Client: The target is a DUF3859 domain-containing protein from Rhodobacterales.

Target sequence: MFRTCLIAAFLTMSAAASAQETGGFVRPPLSDMQFGVHCDVAKNGSREEPGTVSGIINLIDQHQTVDVVTQIVPAELGISFGIGAWLDAESEPLLLEVVVSHPPMGENGQEVEIWSAPLDPGEPAVNLFTFEKPFEMVEGPWRFQLRKDDEVLLEQNFLVTPPGTVPAVQNACFSAMIMS

Starting minibinder: MELTPEVSALAIEVFKILAEMEGKDPEDAAKEVAEAAKEHGQSAETLLDILEMIAQDDEYAEEVLEYLEENPELLQ

Backbone model:
Amino acid sequence: MFRTCLIAAFLTMSAAASAQETGGFVRPPLSDMQFGVHCDVAKNGSREEPGTVSGIINLIDQHQTVDVVTQIVPAELGISFGIGAWLDAESEPLLLEVVVSHPPMGENGQEVEIWSAPLDPGEPAVNLFTFEKPFEMVEGPWRFQLRKDDEVLLEQNFLVTPPGTVPAVQNACFSAMIMS
Amino acid sequence: MELTPEVSALAIEVFKILAEMEGKDPEDAAKEVAEAAKEHGQSAETLLDILEMIAQDDEYAEEVLEYLEENPELLQ
Repeated sequence: MFRTCLIAAFLTMSAAASAQETGGFVRPPLSDMQFGVHCDVAKNGSREEPGTVSGIINLIDQHQTVDVVTQIVPAELGISFGIGAWLDAESEPLLLEVVVSHPPMGENGQEVEIWSAPLDPGEPAVNLFTFEKPFEMVEGPWRFQLRKDDEVLLEQNFLVTPPGTVPAVQNACFSAMIMS
Repeated sequence: MELTPEVSALAIEVFKILAEMEGKDPEDAAKEVAEAAKEHGQSAETLLDILEMIAQDDEYAEEVLEYLEENPELLQ
């Protein structure tokens, strides 16, 4: 379904083709997903992951909840964004690849980062990108996928926008000083 | 709306135009974003979907969207 402004009569026709409110999908054996911004994520170490721009990923508590459900992510230092996934409680444990695509980043113009995500039945698995350095805040389309071999089991698209452009994130993550 | 790379590129340009032109006549911003959509090869429908997305939390974007809805000739 889409809207046409050139026809003033009214707009909304059924036909789903395609305002995708979430910009993503999830498929079995994954049973659920979340996506959005996490304002402040504590790190408990790191491990080497040569498929990333930095060569590492930060280890984080998997019992995170998303602070702002949004596809639109402002380019602000210190925030994290990405996906949470749940494996069906009756499934076997899985080891999936997280694949993050973004515009060219860093001096080498890397566009794809890959790391491993273990999923246990009935447990959340949260995989985030954190803007730790200015060069990481590349504006444009970002995409997170969970893959098993060649099959994409989860996909979420994001748009990274200029700083200050997402009031919901400003209010949730940065507005402690604002009094009404 | 699907945030393909092509739609995302237009959306980023629209964000920048609206930020640069905030406080100015919505007609001028409407003309700029309509031109940007044509340069990116995107339909009027796609541009309006982008503006609806931005307008959820941006009053200036809402004014520009309303102007385009009232003046559809700018889209063609």

Consultant: All structures and binding changes here come from a prediction model and its scoring of the interface, not from experiments.

Client: What do Met1→Leu and Glu52→Asp do to the binder?

Consultant: Predicted affinity is about the same, so the start remains the baseline. The pose shifts, but neither position 1, in the opening loop, nor 52, in helix 3, holds a steady contact before or after.

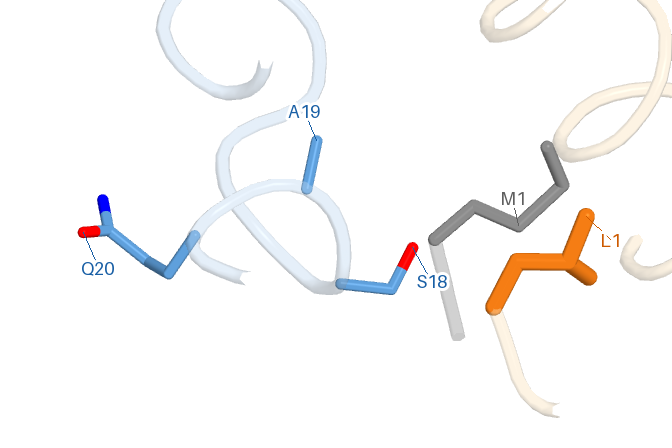
Met1→Leu, with the old side chain gray, the new one orange, and target Ser18, Ala19 and Gln20 blue. Here and below, any dashes link polar atoms that lie close in one sampled model; some don't hold up in repeat predictions, and the text doesn't count them.

Client: And Met1→Val, Glu52→Pro and Asp57→Glu?

Consultant: This candidate ties with the baseline, which stays. In a shifted pose, Val1 grazes target Thr22, Gly23 and Gln71, and binder Leu3 reaches target Asn157. In helix 3, Glu57 trades a light touch on target Pro167 for packing against Ala168, while Pro52 makes no lasting contact.

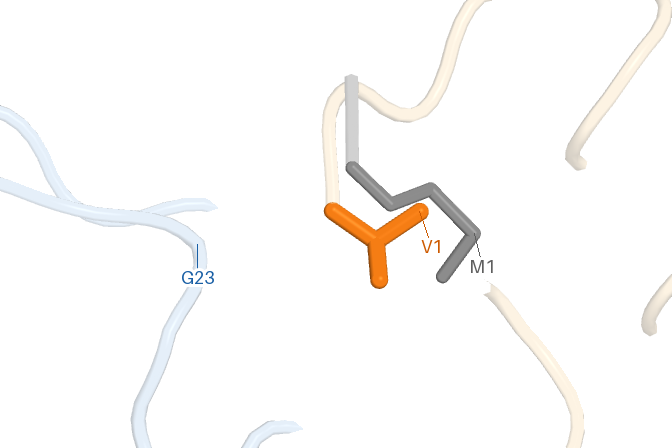
Met1→Val near target Gly23, with the old binder laid onto the new pose.

Client: What about Asp57→Glu with Glu2→Pro?

Consultant: The score hardly moves, and neither edit is kept. As the pose shifts, Glu57 hydrogen-bonds to target Thr70, and binder loop position 2 loses its faint contact with target Gln20.

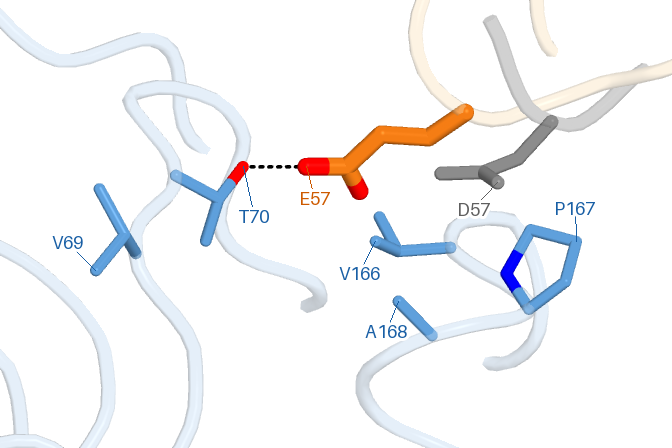
Asp57→Glu among target Val69, Thr70, Pro167 and Ala168.

Client: How do Ala11→Trp and Phe15→Leu fare in helix 1?

Consultant: The candidate is predicted to bind more weakly and is dropped. Ala11 skims target Leu159 in the baseline, and Phe15 rests on target Thr161 and Thr165. The edited binder cannot be placed reliably, so contacts cannot tell us which edit is responsible.

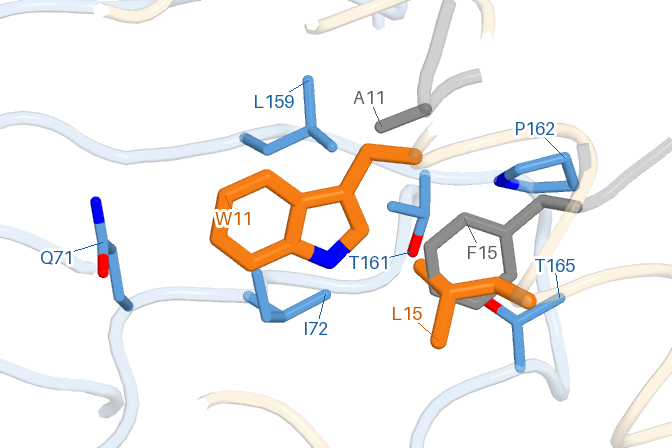
Phe15→Leu and Ala11→Trp with target Ile72, Leu159, Thr161 and Thr165.

Client: What happens with Leu3→Phe and Glu59→Pro?

Consultant: Predicted affinity is higher, making this the new baseline. In the opening loop, Leu3 lies against target Gln71, whereas Phe3, in a shifted pose, meets target strand residues Phe158 and Leu159. An aromatic ring plausibly suits that hydrophobic patch. Position 59, in helix 4, has no steady contact either way, but proline could affect the backbone, so neither edit gets sole credit.

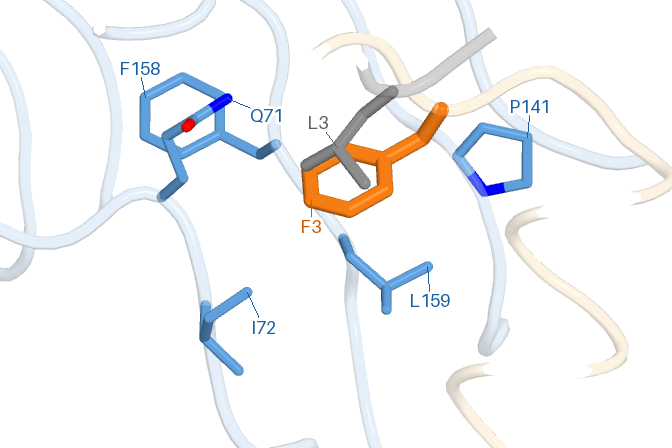
Leu3→Phe beside target Gln71, Phe158 and Leu159.

Client: And Phe15→Val alone?

Consultant: It is predicted to bind far more tightly and is carried forward. Valine touches the same target residues as phenylalanine: Ile72, Thr161 and Thr165. Elsewhere, binder Met53 gains target Gln71 and binder Ile54 gains target Ile72, while binder Ile12 leaves target Glu139. The smaller side chain may let helix 3 settle closer while preserving helix 1's packing.

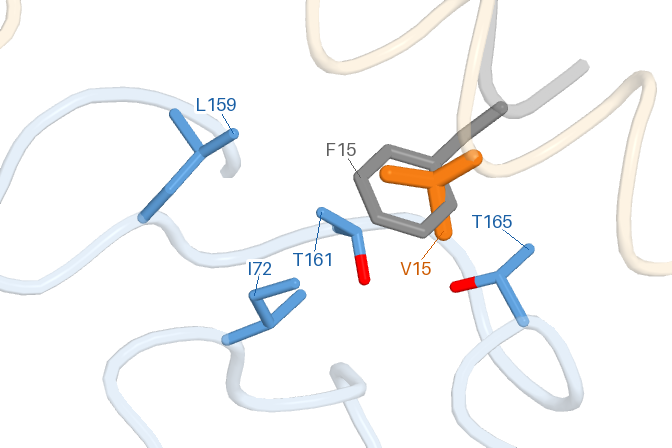
Phe15→Val with target Ile72, Leu159, Thr161 and Thr165.

Client: What comes of Glu2→His, Ser8→Met and Ile12→Leu?

Consultant: Predicted affinity is much lower, so the baseline stands. His2 removes a negative charge near target Glu155 but makes no stable contact. In helix 1, Met8 presses on target Pro141 and Leu159, which serine only brushes, and position 12 moves from target Leu159 and Pro162 to Thr161. Binder Asp57 and Asp58 gain contacts with target Ala168 and Pro167, respectively. Disturbed helix 1 packing may outweigh those gains.

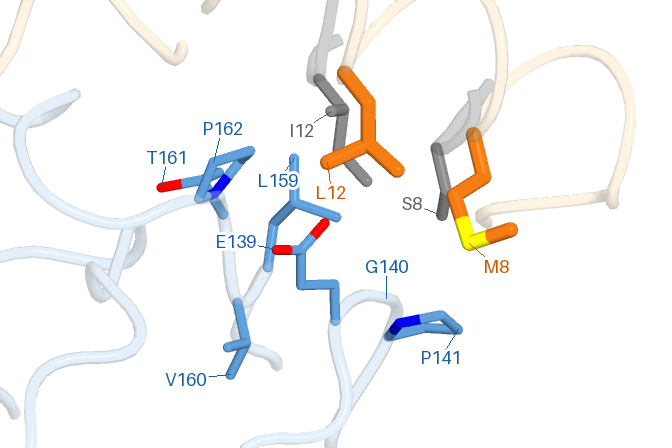
Ile12→Leu and Ser8→Met near target Pro141, Leu159, Thr161 and Pro162.

Client: How about Met1→Tyr, Met53→Trp and Ile54→Leu?

Consultant: That combination is inferior by the score and is set aside. Position 1 keeps its backbone hydrogen bond to target Gln71. In helix 3, Trp53 retains target Gln71 and Ile72, adding a hydrogen bond to the former and packing on Leu159. Leu54, however, only grazes target Ile72, so isoleucine's shape may fit there better.

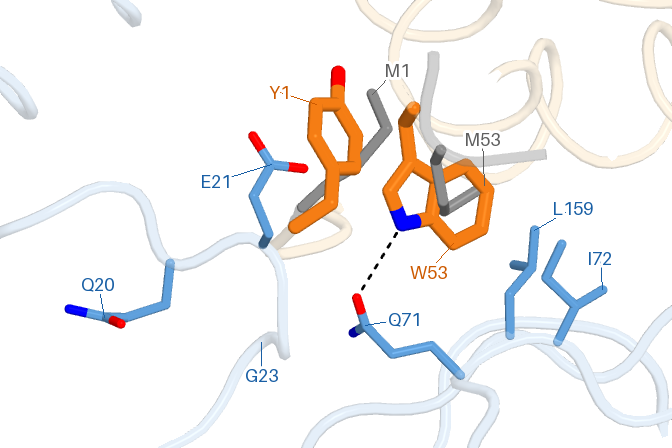
Met53→Trp and Met1→Tyr with target Gln71, Ile72 and Leu159.

Client: And Glu2→Asp, Lys16→Ala and Gln56→Glu?

Consultant: Predicted binding is essentially unchanged, as is the baseline. Asp2 hydrogen-bonds to target Asn157 but remains near the like charge of target Glu155. In helix 1, Ala16 gives up lysine's packing on target Pro162 and just brushes Thr165. Position 56, in helix 3, skims target Glu21 either way.

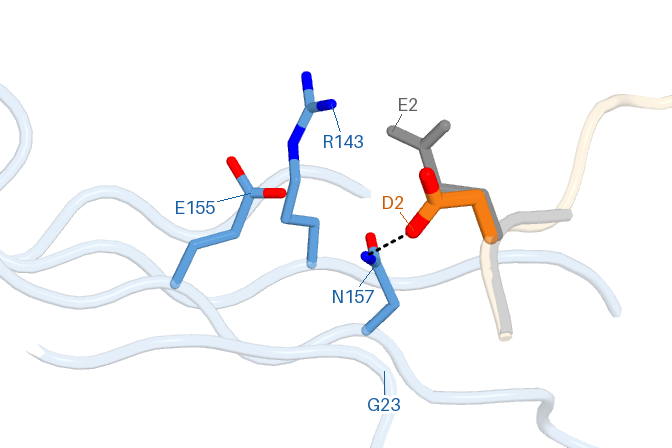
Glu2→Asp near target Arg143, Glu155 and Asn157.

Client: What do Ile12→His, Asp57→Leu and Asp58→Val give?

Consultant: A candidate predicted to bind far more weakly, which is discarded. In the baseline, Ile12 sits against target Leu159 and Pro162, while both aspartates touch the target only lightly. A polar histidine may suit that nonpolar patch poorly, but no dependable pose emerges to check this.

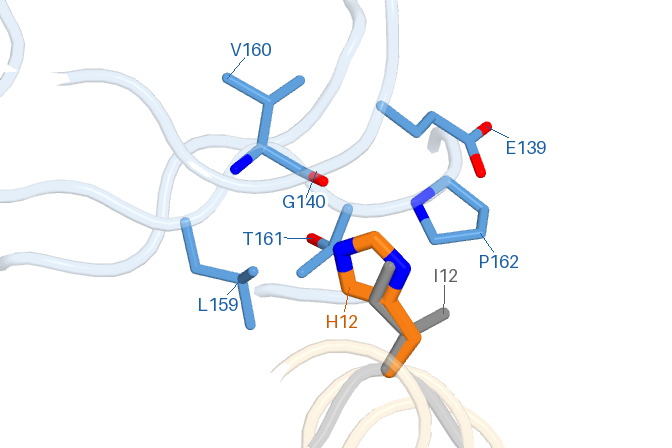
Ile12→His near target Leu159 and Pro162, with the variant laid onto the earlier design's pose.

Client: What about Glu2→Leu, Phe3→Gln and Ile54→Lys?

Consultant: This is far inferior by the score, and nothing is kept. The binder adopts a different pose. Leu2 lands around target Trp115 and Phe129, Gln3 hydrogen-bonds to target Asn58, Thr130 and Glu132, and Lys54 meets target Leu95. Polar replacements at 3 and 54 probably undermine the hydrophobic contacts with target Phe158, Leu159 and Ile72.

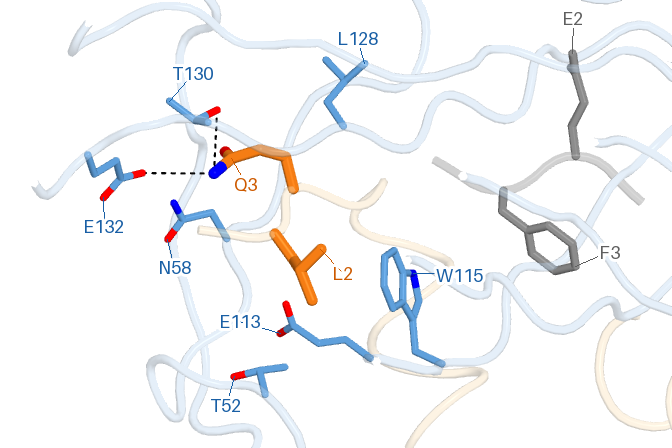
Phe3→Gln and Glu2→Leu among target Asn58, Trp115, Thr130 and Glu132, with the old binder laid onto the new pose.

Client: And Ser8→Met by itself?

Consultant: Predicted affinity is much lower, so serine stays. Methionine packs against target Gly140, Pro141 and Leu159, but binder Phe3 loses target Asn157 and binder Ile12 loses target Leu159. Closer packing here seems to come at the expense of neighboring contacts. This edit could also account for the earlier drop involving Met8.

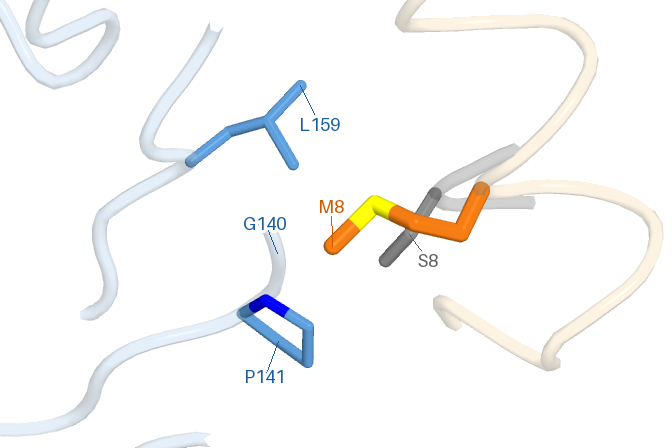
Ser8→Met beside target Gly140, Pro141 and Leu159.

Client: How does Asp57→Phe compare?

Consultant: It scores level with the baseline and is not adopted. The ring replaces aspartate's glancing contacts with packing on target Thr70, Ile72, Val166 and Ala168. Binder Ile54 meanwhile loses target Ile72, so gain and loss may cancel.

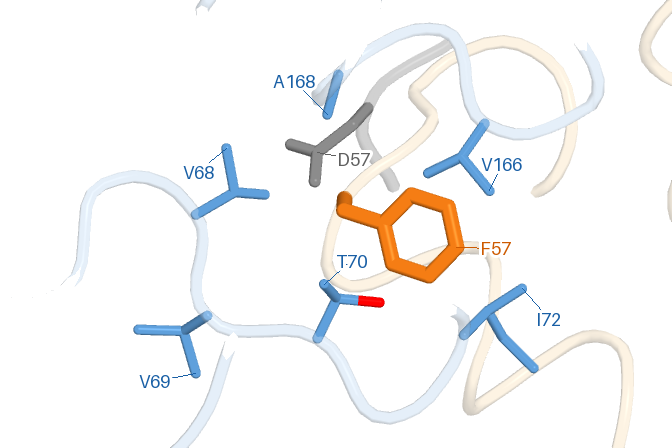
Asp57→Phe among target Thr70, Ile72, Val166 and Ala168.

Client: What follows from Ser8→Ala, Ile54→Trp and Asp57→Lys?

Consultant: The candidate is predicted to bind much more weakly, leaving the baseline in place. Ala8 rests on target Pro141, Trp54 covers target Ile72 and Val166, and Lys57 hydrogen-bonds to the backbone of target Val69. Binder Ile12 regains target Glu139, but binder Phe3 and Met53 lose target Asn157 and Gln71, respectively. The new contacts may displace more useful ones, though no edit is isolated.

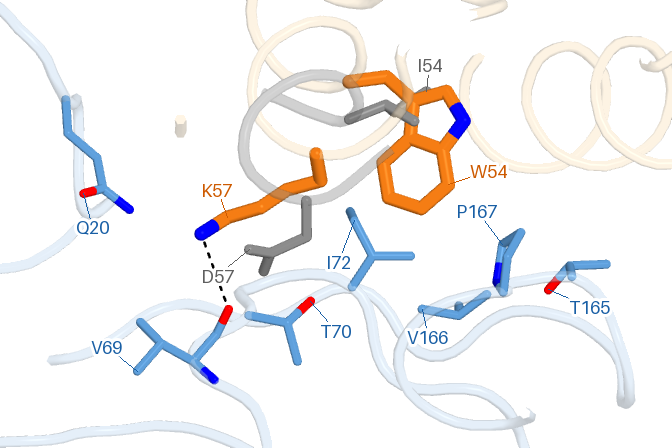
Ile54→Trp and Asp57→Lys with target Val69, Ile72 and Val166.

Client: And Phe3→Leu, Met53→Lys and Asp57→Met?

Consultant: By the score it is far inferior, and it is dropped. Leu3 only brushes the target patch that phenylalanine covers. Lys53 leaves target Gln71 and Ile72 to hydrogen-bond with the backbone of target Gln20. Met57 reaches target Ile72 as binder Ile54 loses it. Reduced hydrophobic packing is a likely cause.

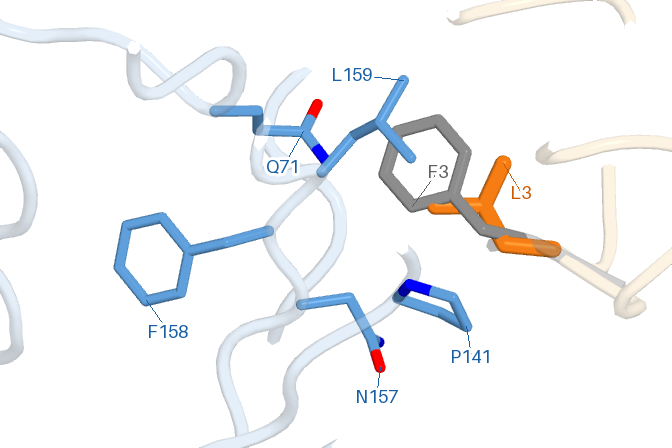
Phe3→Leu near target Asn157, Phe158 and Leu159.

Client: What about Ala19→Ile, Gln42→Met and Asp57→Thr?

Consultant: This candidate is superior by the score and becomes the baseline. In helix 1, Ile19 keeps alanine's contact with target Thr165 and extends to Pro167. Thr57 packs against target Val166 and Ala168, with a backbone-to-backbone hydrogen bond to the latter, and binder loop residue Asp58 settles on target Pro167. Loop position 42 has no steady contact before or after. Fuller coverage of this largely nonpolar stretch may explain the gain, though the edits cannot be separated.

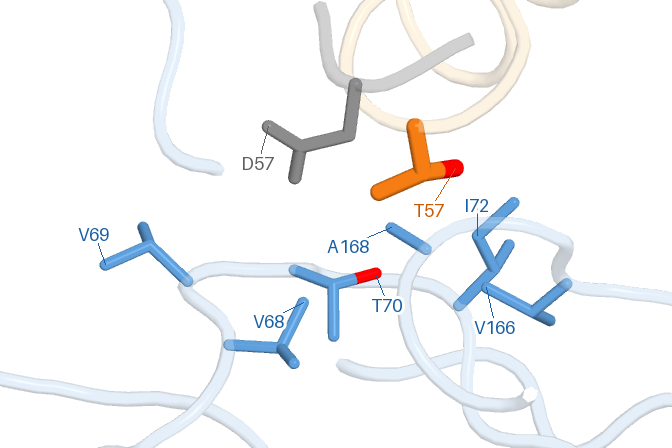
Asp57→Thr among target Thr70, Ile72, Val166 and Ala168.

Client: How do Glu52→His and Ile54→Phe fare?

Consultant: Predicted affinity is lower, so neither is retained. Position 52 still makes no lasting contact. Phe54 meets target Ile72 as isoleucine does, but binder Ile19 loses target Pro167, suggesting that the ring's different shape alters how the helices sit.

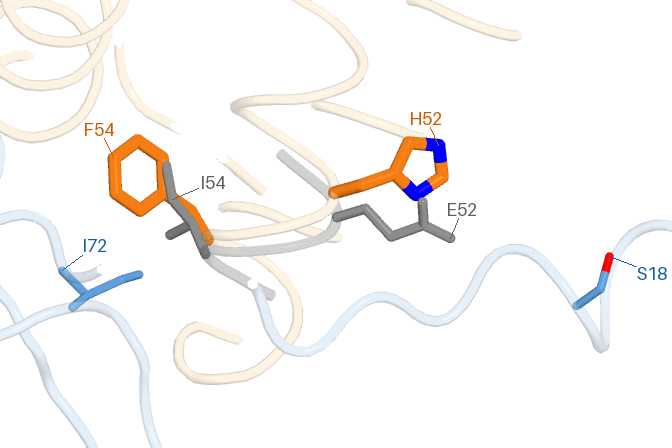
Ile54→Phe and Glu52→His with target Ser18 and Ile72.

Client: Which design is best overall?

Consultant: The one carrying Leu3→Phe, Phe15→Val, Ala19→Ile, Gln42→Met, Asp57→Thr and Glu59→Pro. It is predicted to bind far more tightly than the start, with a confidently modelled interface.

Its sequence: MEFTPEVSALAIEVVKILIEMEGKDPEDAAKEVAEAAKEHGMSAETLLDILEMIAQTDPYAEEVLEYLEENPELLQ

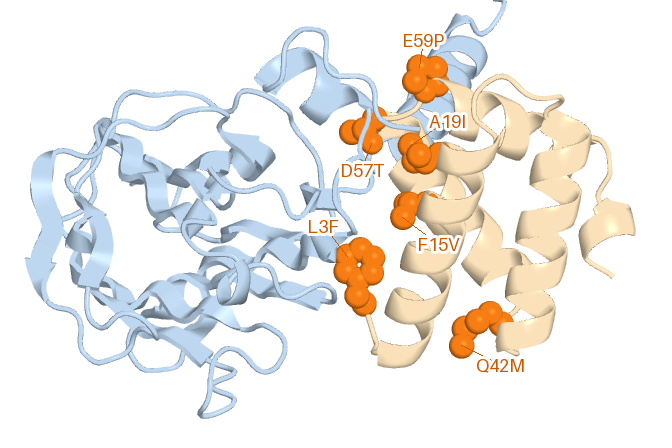
The final complex, with the target pale blue, the binder pale orange, and side chains that differ from the start as orange spheres.

Client: What does this target want from a binder?

Consultant: The predictions favor well-fitted, mostly hydrophobic packing in three places. In the opening loop, they favor aromatic Phe3 against target Asn157, Phe158 and Leu159.

Along helix 1, they favor branched aliphatic side chains: Ile12 on target Leu159 and Pro162, Val15 on target Thr161 and Thr165, and Ile19 on target Thr165 and Pro167. Compact Val15 is the only gain traced to a single edit.

In helix 3, they favor flexible Met53 and branched Ile54 around target Ile72, with small Thr57 against target Val166 and Ala168. Positions 1, 2, 16 and 57 appear to tolerate some variety.

They argue against methionine in place of Ser8 and, less directly because edits came together, against polar residues at 3 or 12 and against replacing Met53 or Ile54. Extra contacts from a larger side chain tend not to raise predicted affinity when existing packing is lost in exchange.